# Nanobody against an Enterobacterales DUF1311 domain: reading the interface one substitution at a time

The most distinctive residue at this site is an isoleucine in a target loop, a greasy side chain with an aspartate on one side and a lysine on the other. A binder here has to cover that oily spot while also dealing with the polar and charged helix surfaces nearby. The target is a DUF1311 domain-containing protein from Enterobacterales, and the binder is a nanobody.

Target sequence: MNHTKIVPSLFVFIPFVLHASNPCSDIKLSAQVFLCSKVTFEHSDSELNNTYKNLLSTVRKEYSTQPDLAVEYIEKIKSSQRAWLNFRDANCAVYSFQIDEKSQAYDTAMYSCKNDMTRERIEGLKDILAQ

Starting nanobody: QVKLQESGGGLVQPGGSLRLSCASSVPISRLYIVGWYRQAPGKQRELVAGILRGSTITYADSVKGRFTISRDDAKNTVFLQMNSLTTEDTAVYYCNAFNLVGNDLESYWGQGTQVTVSS

A model of the two together, with the target as the first chain:
């Protein structure tokens, strides 16, 4: 499934990008739109993974005296996240359907769509954390 | 094809403000990046501010904190609010967008609007 594709992309983009190489700061060509979209998604995907890990850690701490309940809650959170990741990939494939999958424009469209959904999901996970 | 029309340029004193508008013939939500570029006499065209598809915003370092890009989807319009203007901001300001045509993102430009900051 597409979960593994997202995780490797996140780790390829480490936020040590030198300031002089910001791909979103001078866009004149479609290849620069692509690179900007890719970097933007990699950043939001990294934030998603961090938010998710913080959520699981918070549950473990808050339910430390009720381990069976912690396991059950964590299992529901993990199931929700897997379902959401599958939905994200499938949904963005629908939005990109009429673009040749081998083209750079396809990748740009996929990164843009995934970034939108990922930012929304980050806020959803933060709402759970704020409970 | 995408048509972009700028308006709102003019002459303004240093420290003043202007608001530029860019009307698009297609919904802003369909554009992969839409934004403002400027070109001063004898200079290269540079990005000022842009909105990536999905609401992520980018600014040139030289305008951060002074300029704000925004959009009104109902009007198919992107705005650039320019505050605290200096003579260094004098340029022709262009609206630009990338739109998907077939398997390629294609770039479209407006005709430009002059902004002159002068005492």
């Amino acid at each position: 499934m597409n979960h593994t594709k997202i995780v490797p992309s996140l780790f390829v983009f480490i936020p040590f990008v030198l300031h002089a190489s910001n791909p979103c700061s001078d866009i004149k060509l479609s290849a620069q739109v692509f690179l900007c979209s890719k970097v933007t998604f990699e950043h939001s995907d990294s934030e998603l993974n961090n938010t998710y890990k913080n959520l699981l850690s918070t549950v473990r701490k808050e339910y430390s005296t009720q381990p069976d309940l912690a396991v059950e809650y964590i299992e529901k959170i993990k199931s929700s996240q897997r379902a959401w990741l599958n939905f994200r990939d499938a949904n963005c494939a629908v939005y990109s359907f009429q673009i040749d999958e081998k083209s750079q424009a396809y990748d740009t469209a996929m990164y843009s769509c995934k970034n939108d959904m990922t930012r929304e999901r980050i806020e959803g996970l933060k709402d759970i954390l704020a409970q | 094809q995408v048509k972009l029309q700028e308006s709102g340029g003019g002459l303004v004193q240093p420290g003043g403000s202007l608001r530029l508008s860019c009307a698009s013939s297609v919904p802003i939500s369909r554009l992969y990046i839409v934004g403002w570029y400027r070109q001063a006499p004898g200079k290269q065209r540079e990005l000022v501010a842009g909105i990536l598809r999905g609401s992520t915003i980018t600014y040139a370092d030289s305008v951060k904190g002074r300029f704000t890009i925004s959009r009104d989807d109902a009007k198919n319009t992107v705005f650039l609010q320019m505050n605290s203007l200096t003579t260094e901001d004098t340029a022709v300001y262009y609206c630009n967008a990338f739109n998907l045509v077939g398997n390629d993102l294609e770039s479209y430009w407006g005709q430009g609007t002059q902004v002159t900051v002068s005492s």

Everything below is computed: the structures are predicted, and the calls on binding come from scoring those predicted interfaces, not from a bench assay. Numbering runs sequentially along each chain, so the nanobody positions are not Kabat or IMGT numbers.

The isoleucine is target I27. In the starting model, binder I33 (CDR1) and F98 (CDR3) lay against it, and the framework residue Y37 hydrogen-bonded to its backbone. CDR2 covered target C24, C36 and T40 and reached N115, while Y32 sat on T108 and A109. Each round below made its substitutions on the current lead, meaning the best design up to that point.

## 1. T56V

According to the prediction, T56V made the binder better at holding the target, so it became the current lead. T56, in CDR2, had touched target T40 and hydrogen-bonded to N115. V56 made no steady contact at all, so the benefit doesn't come from anything the valine itself touches. The neighbors changed instead: R53 formed a salt bridge with D116, S55 took up a hydrogen bond to N115, and L52 moved from C36 onto S37. My inference is that these new polar contacts more than covered the loss.

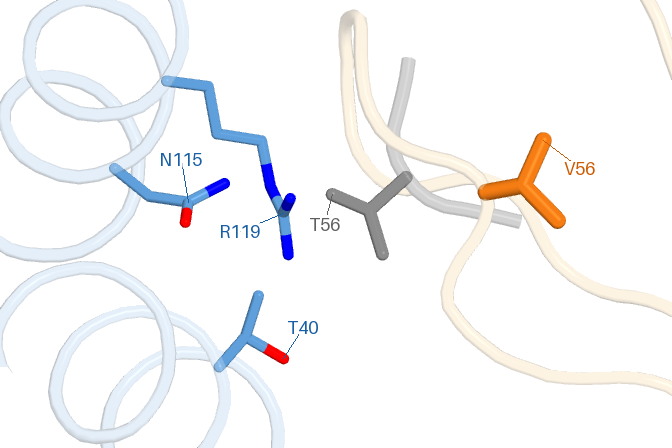
T56V in close-up, with the old side chain in gray, the new one in orange, and target residues T40, N115 and R119 in blue. Throughout, dashed lines are the polar contacts of just the one model drawn; the text counts only contacts that most of the models share.

## 2. G54K

Here's my read on G54K: probably a gain in affinity, and it was carried forward. G54 sat in CDR2 beside target D116 and made only marginal contact with it, having no side chain to offer. K54 lay against D116. A positive charge next to an acidic residue is a sensible match, and that is the likely reason for the predicted improvement.

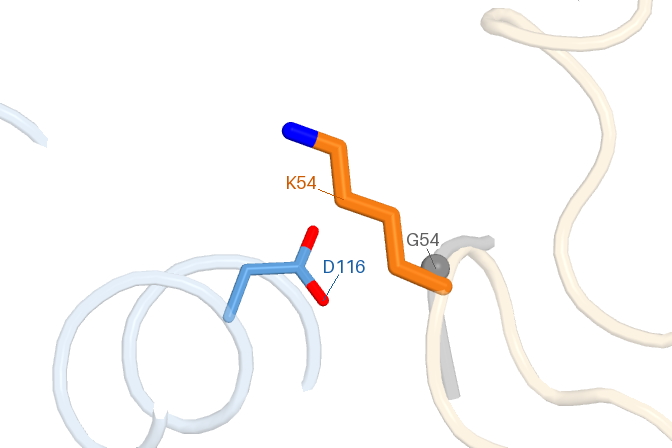
G54K in close-up, shown with target residue D116.

## 3. I33R, K54G and V56T

Per the model, I33R, K54G and V56T together probably lowered affinity for the target, so the current lead stayed put. The last two undid the substitutions from the first two rounds. R33 kept its contact with target I27 and hydrogen-bonded to the backbone of C24, but gave up V33 and C36. G54 lost the lysine's contact with D116, though its own backbone hydrogen-bonded to R119. T56 only grazed T40. Nearby, S55 lost its hydrogen bond to N115. A charged side chain in a greasy patch is a plausible problem, but with three changes at once the blame can't be assigned.

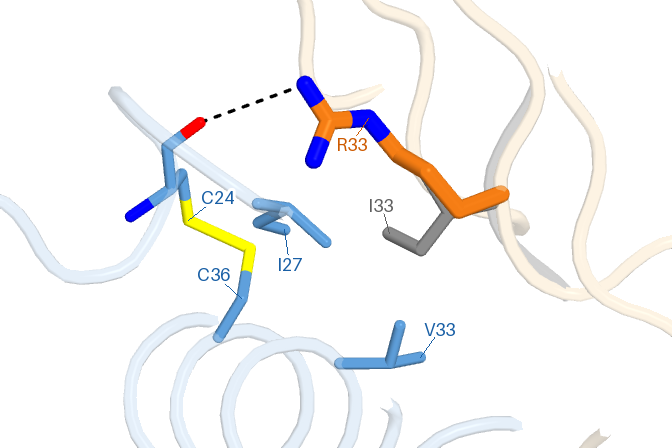
I33R in close-up, with target residues C24, I27, V33 and C36.

## 4. T58N

The T58N variant was predicted to engage the target about as strongly as the current lead did, so it was not adopted. T58, at the far end of CDR2, rested against target C24. N58 hydrogen-bonded to the backbone of C24 instead. One modest contact replaced another at the same residue, which fits a flat result.

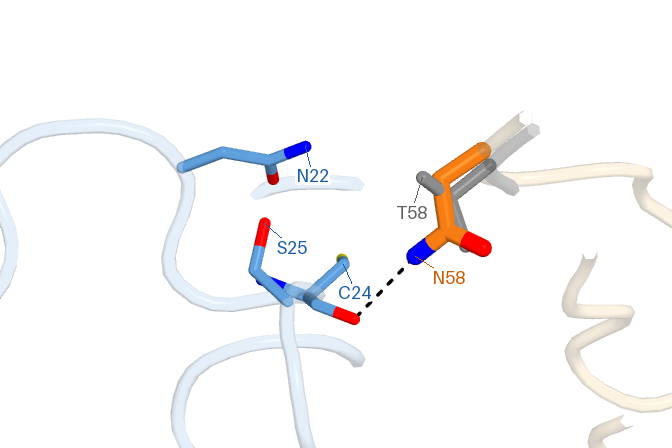
T58N in close-up, with target residues N22, C24 and S25.

## 5. R53Y

The R53Y variant is predicted to show weaker binding than the current lead, which was kept. R53 was the busiest residue in CDR2: it formed a salt bridge with target D116, hydrogen-bonded to Y95, and lay against Y95, S112 and D116. Y53 still touched Y95 and D116 but lost the rest. Tyrosine is neutral, so it can't replace the charge pairing, and that is the likeliest cost.

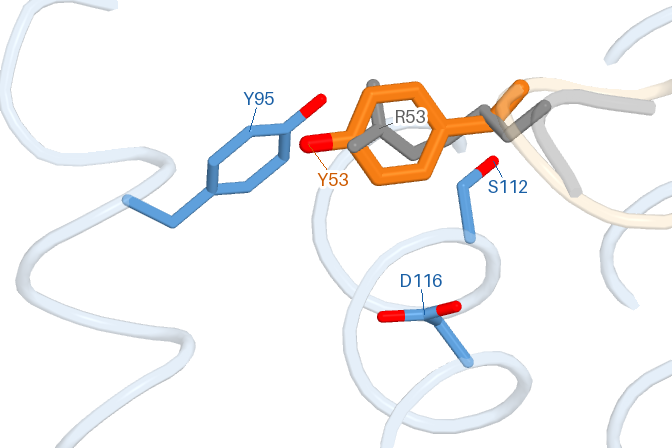
R53Y in close-up, with target residues Y95, S112 and D116.

## 6. R53F

The binder bearing R53F underperformed the current lead by a wide margin in the prediction, and was dropped. F53 abandoned both Y95 and D116 and turned to target V33, C36, S37 and S112. L52 was displaced from S37 and T40 and picked up C24, while S55 lost its hydrogen bond to N115. Phenylalanine gained plenty of contact, but it has neither charge nor a polar group to satisfy D116, which probably explains much of the drop.

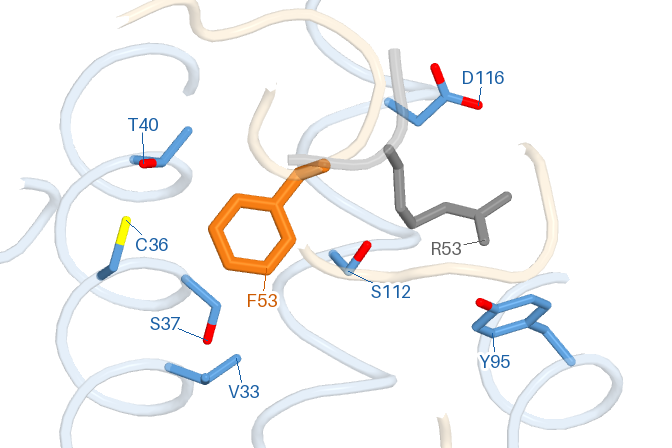
R53F in close-up, with target residues V33, C36, S37, T40, Y95, S112 and D116.

## 7. Y32F, R53I and L105I

According to the prediction, Y32F, R53I and L105I together made the binder far worse at holding the target, and the current lead stood. I53 left Y95 and D116 for target C36, S37 and T40, keeping S112, and S55 again lost N115. F32 kept T108 and A109, swapping S112 for V33. I105, in CDR3, kept V33 and T108 and added A105. Losing the arginine's charge is a reasonable suspect, since the other two positions kept most of their contacts, but this round can't isolate it.

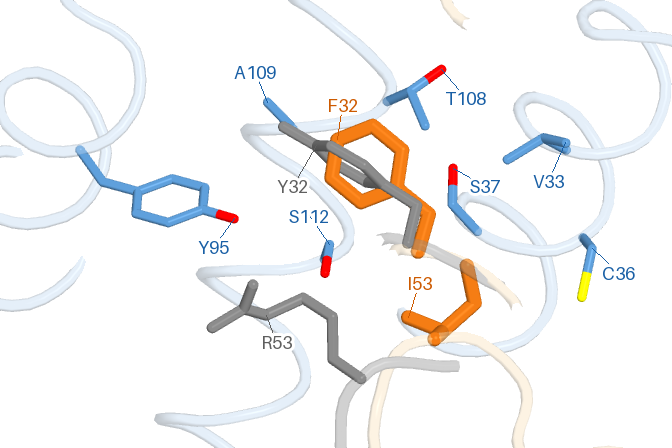
Y32F and R53I in close-up, with target residues V33, C36, S37, Y95, T108, A109 and S112.

## 8. Y32T

Here's my read on Y32T: probably a large loss in affinity, so it was not kept. Y32, in CDR1, had covered target T108, A109 and S112. With threonine there, the model could not settle on a trustworthy arrangement of the complex, so there are no new contacts worth interpreting. Threonine is much smaller and not aromatic, and in this background the lost bulk may have mattered.

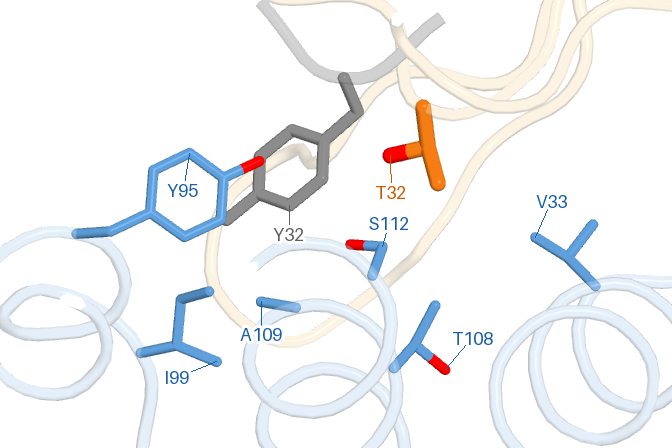
Y32T in close-up, with target residues V33, Y95, I99, T108, A109 and S112.

## 9. I57M

Per the model, I57M probably lowered affinity for the target, and the current lead was retained. I57, in CDR2, sat against target C24 and C36. M57 sat against the same two residues. The contacts don't explain the result. Methionine is more flexible than isoleucine, which could carry a cost, but nothing in the model shows it.

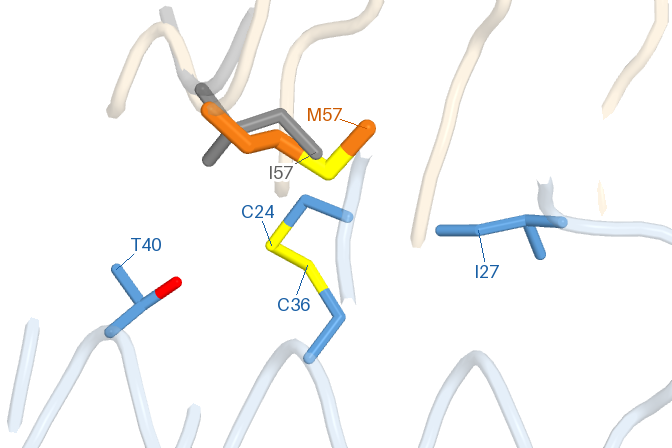
I57M in close-up, with target residues C24, I27, C36 and T40.

## 10. F98R

The F98R variant was predicted to engage the target far less strongly than the current lead did, so it went no further. F98, in CDR3, covered target I27, L29, S30 and V33. R98 kept only I27, adding a hydrogen bond to its backbone. The whole binder shifted: Y37 traded the backbone of I27 for D26, and I33 lost V33. Putting a charge where an aromatic ring had covered greasy residues is the probable cause.

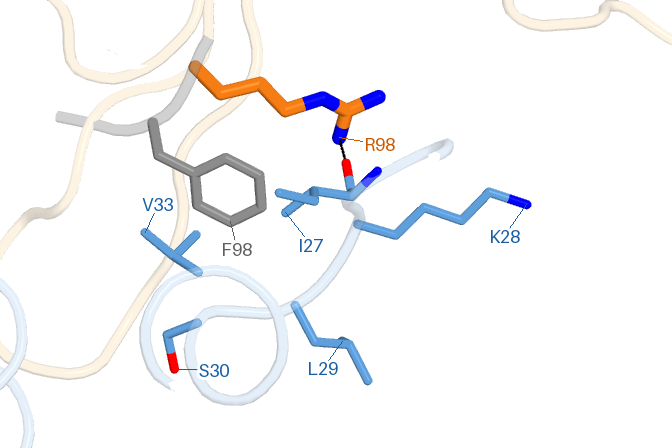
F98R in close-up, with target residues I27, K28, L29, S30 and V33.

## 11. Y32T, I33F and T58N

The variant with Y32T, I33F and T58N is expected to show far stronger binding than the current lead, by the model's reckoning, and it took over that role. T32 made only faint contact with target V33, T108 and S112. F33 kept I27 and V33 but let go of C36. N58 touched C24 and S25. Around them, L52 reached S112, I57 reached T40 and L100 reached A105. Y32T alone had looked very poor and T58N alone neutral, so I33F, or its pairing with T32, is the likely source. I33F was never tried by itself, so that remains an inference.

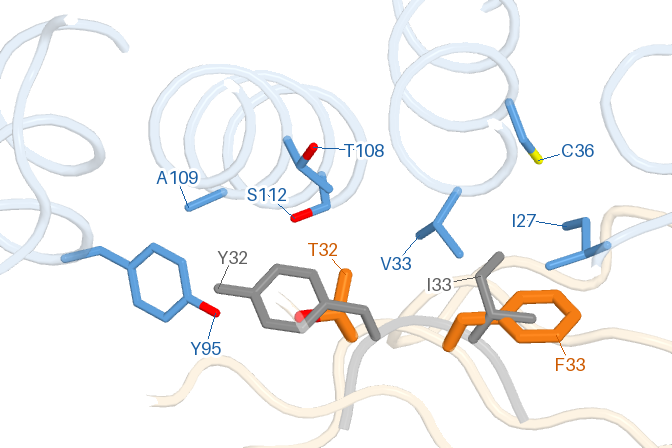
Y32T and I33F in close-up, with target residues I27, V33, C36, Y95, T108, A109 and S112.

## 12. I57V and L100Y

The binder bearing I57V and L100Y outperformed the current lead in the prediction and replaced it. V57 kept every contact of I57: target C24, C36 and T40. Y100, in CDR3, held on to I99 and A105, added A109, and hydrogen-bonded to the A109 backbone. N58 also gained a hydrogen bond to N22. The tyrosine's extra contacts make it the more visible contributor, but the two substitutions were not separated.

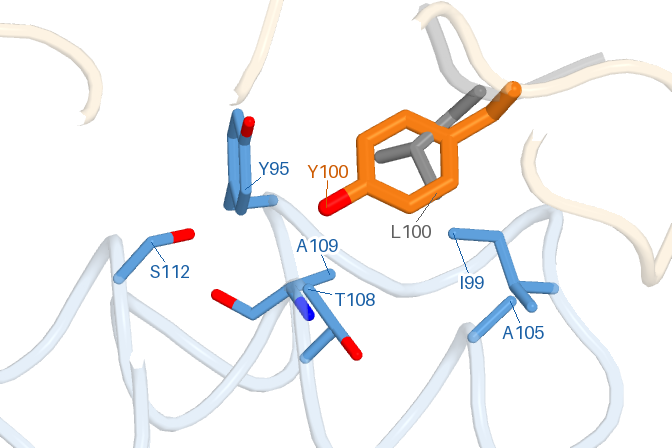
L100Y in close-up, with target residues Y95, I99, A105, T108, A109 and S112.

## 13. N103S

According to the prediction, N103S made the binder no better or worse at holding the target, so the current lead kept N103. This CDR3 residue hydrogen-bonded to the backbone of target D100 and lay against it. S103 kept the hydrogen bond and lost the rest. Both side chains are small and polar, and keeping the shared hydrogen bond may be enough.

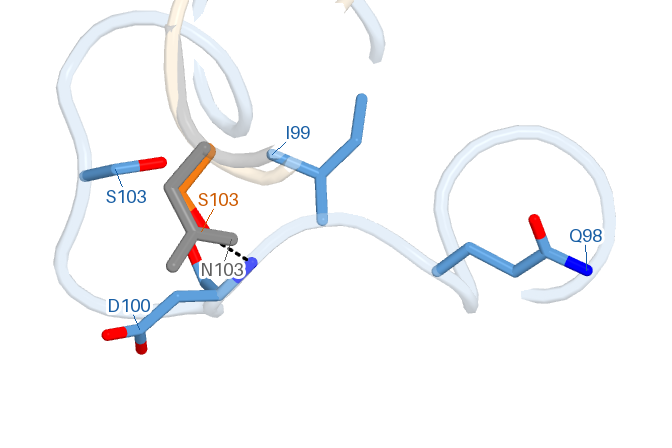
N103S in close-up, with target residues Q98, I99, D100 and S103.

## 14. F98Y and Y100I

Here's my read on F98Y with Y100I: probably no real difference, so neither was adopted. Y98 kept all of F98's contacts, target I27, L29, S30 and V33, and added hydrogen bonds to the backbones of K28 and L29. I100 kept I99 and A109 but lost A105 and the hydrogen bond to the A109 backbone. Gains at one position may have offset losses at the other, though the pair can't prove it.

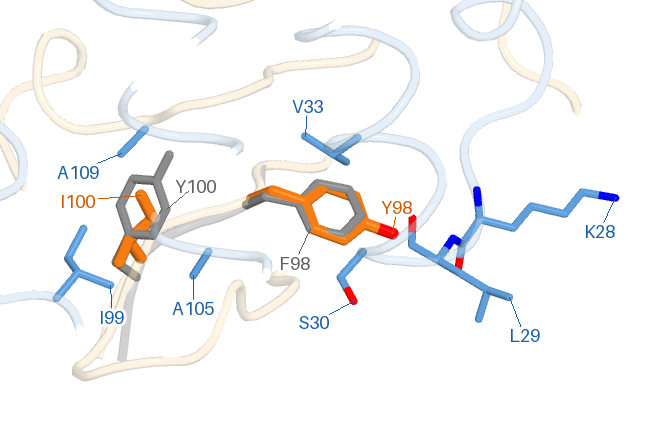
F98Y and Y100I in close-up, with target residues K28, L29, S30, V33, I99, A105 and A109.

## 15. R53Y, on the newer background

Per the model, R53Y probably lowered affinity for the target here too, and R53 stayed. This time Y53 touched all three of the arginine's neighbors, target Y95, S112 and D116. What it lost was the hydrogen bond to Y95 and the salt bridge with D116. That points to the polar and charged interactions, rather than coverage, as what arginine supplies.

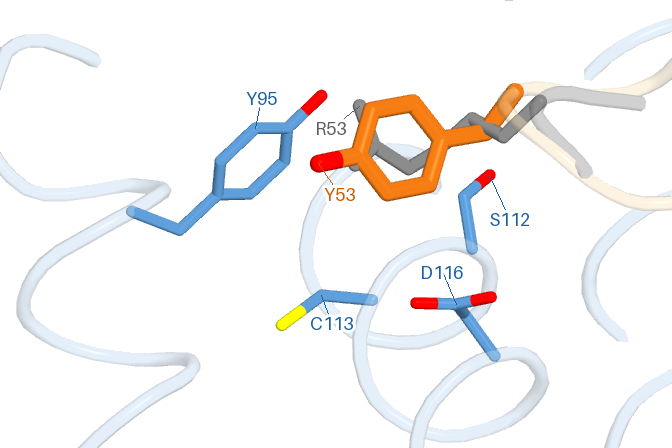
R53Y in close-up, with target residues Y95, S112, C113 and D116.

## The final design, and what this target wants

The best design overall was the one from round 12, predicted to be far better than the start. It carries Y32T, I33F, G54K, T56V, I57V, T58N and L100Y.

Final nanobody: QVKLQESGGGLVQPGGSLRLSCASSVPISRLTFVGWYRQAPGKQRELVAGILRKSVVNYADSVKGRFTISRDDAKNTVFLQMNSLTTEDTAVYYCNAFNYVGNDLESYWGQGTQVTVSS

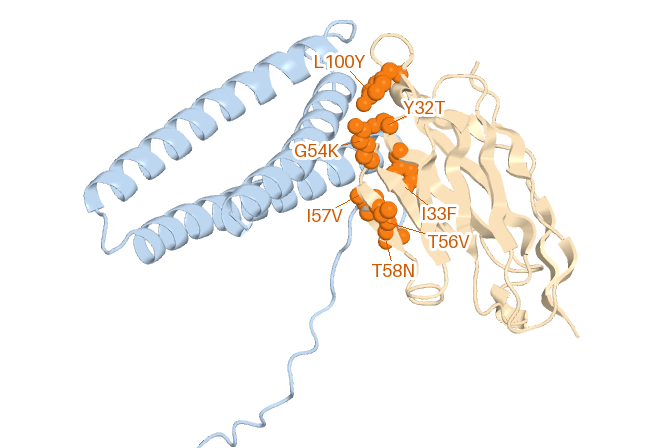
The whole final complex, with the target in pale blue, the binder in pale orange, and the side chains that differ from the start as orange spheres.

The predictions favor an aromatic residue at binder position 98, over target I27, L29, S30 and V33. Phenylalanine served well, tyrosine was tolerated alongside Y100I, and arginine was badly penalized. Position 33 covers I27 and V33 next door, and phenylalanine looks promising there, though it was only tested in company. Arginine at 33 appeared only in a losing trio.

Near target D116, they favor positive charge. R53 is the clearest case: tyrosine lost ground on two backgrounds, phenylalanine lost far more, and isoleucine sat in a combination that did very poorly. K54 adds a second positive side chain by the same acid.

At position 57, facing C24, C36 and T40, a branched aliphatic residue is the safer choice, since methionine was predicted to be worse for no visible reason. Position 58 accepts threonine or asparagine, and 103 accepts asparagine or serine. At 100, tyrosine came with a gain and isoleucine with a draw, both in pairs, so the preference for tyrosine is tentative. Position 56 needs no direct contact: valine did well without one.

Position 32 depends on its surroundings. Threonine looked very poor beside I33 yet was part of the big predicted gain beside F33, so test those two positions together. Above all, the predictions advise against giving up the charge at 53 or placing one at 98.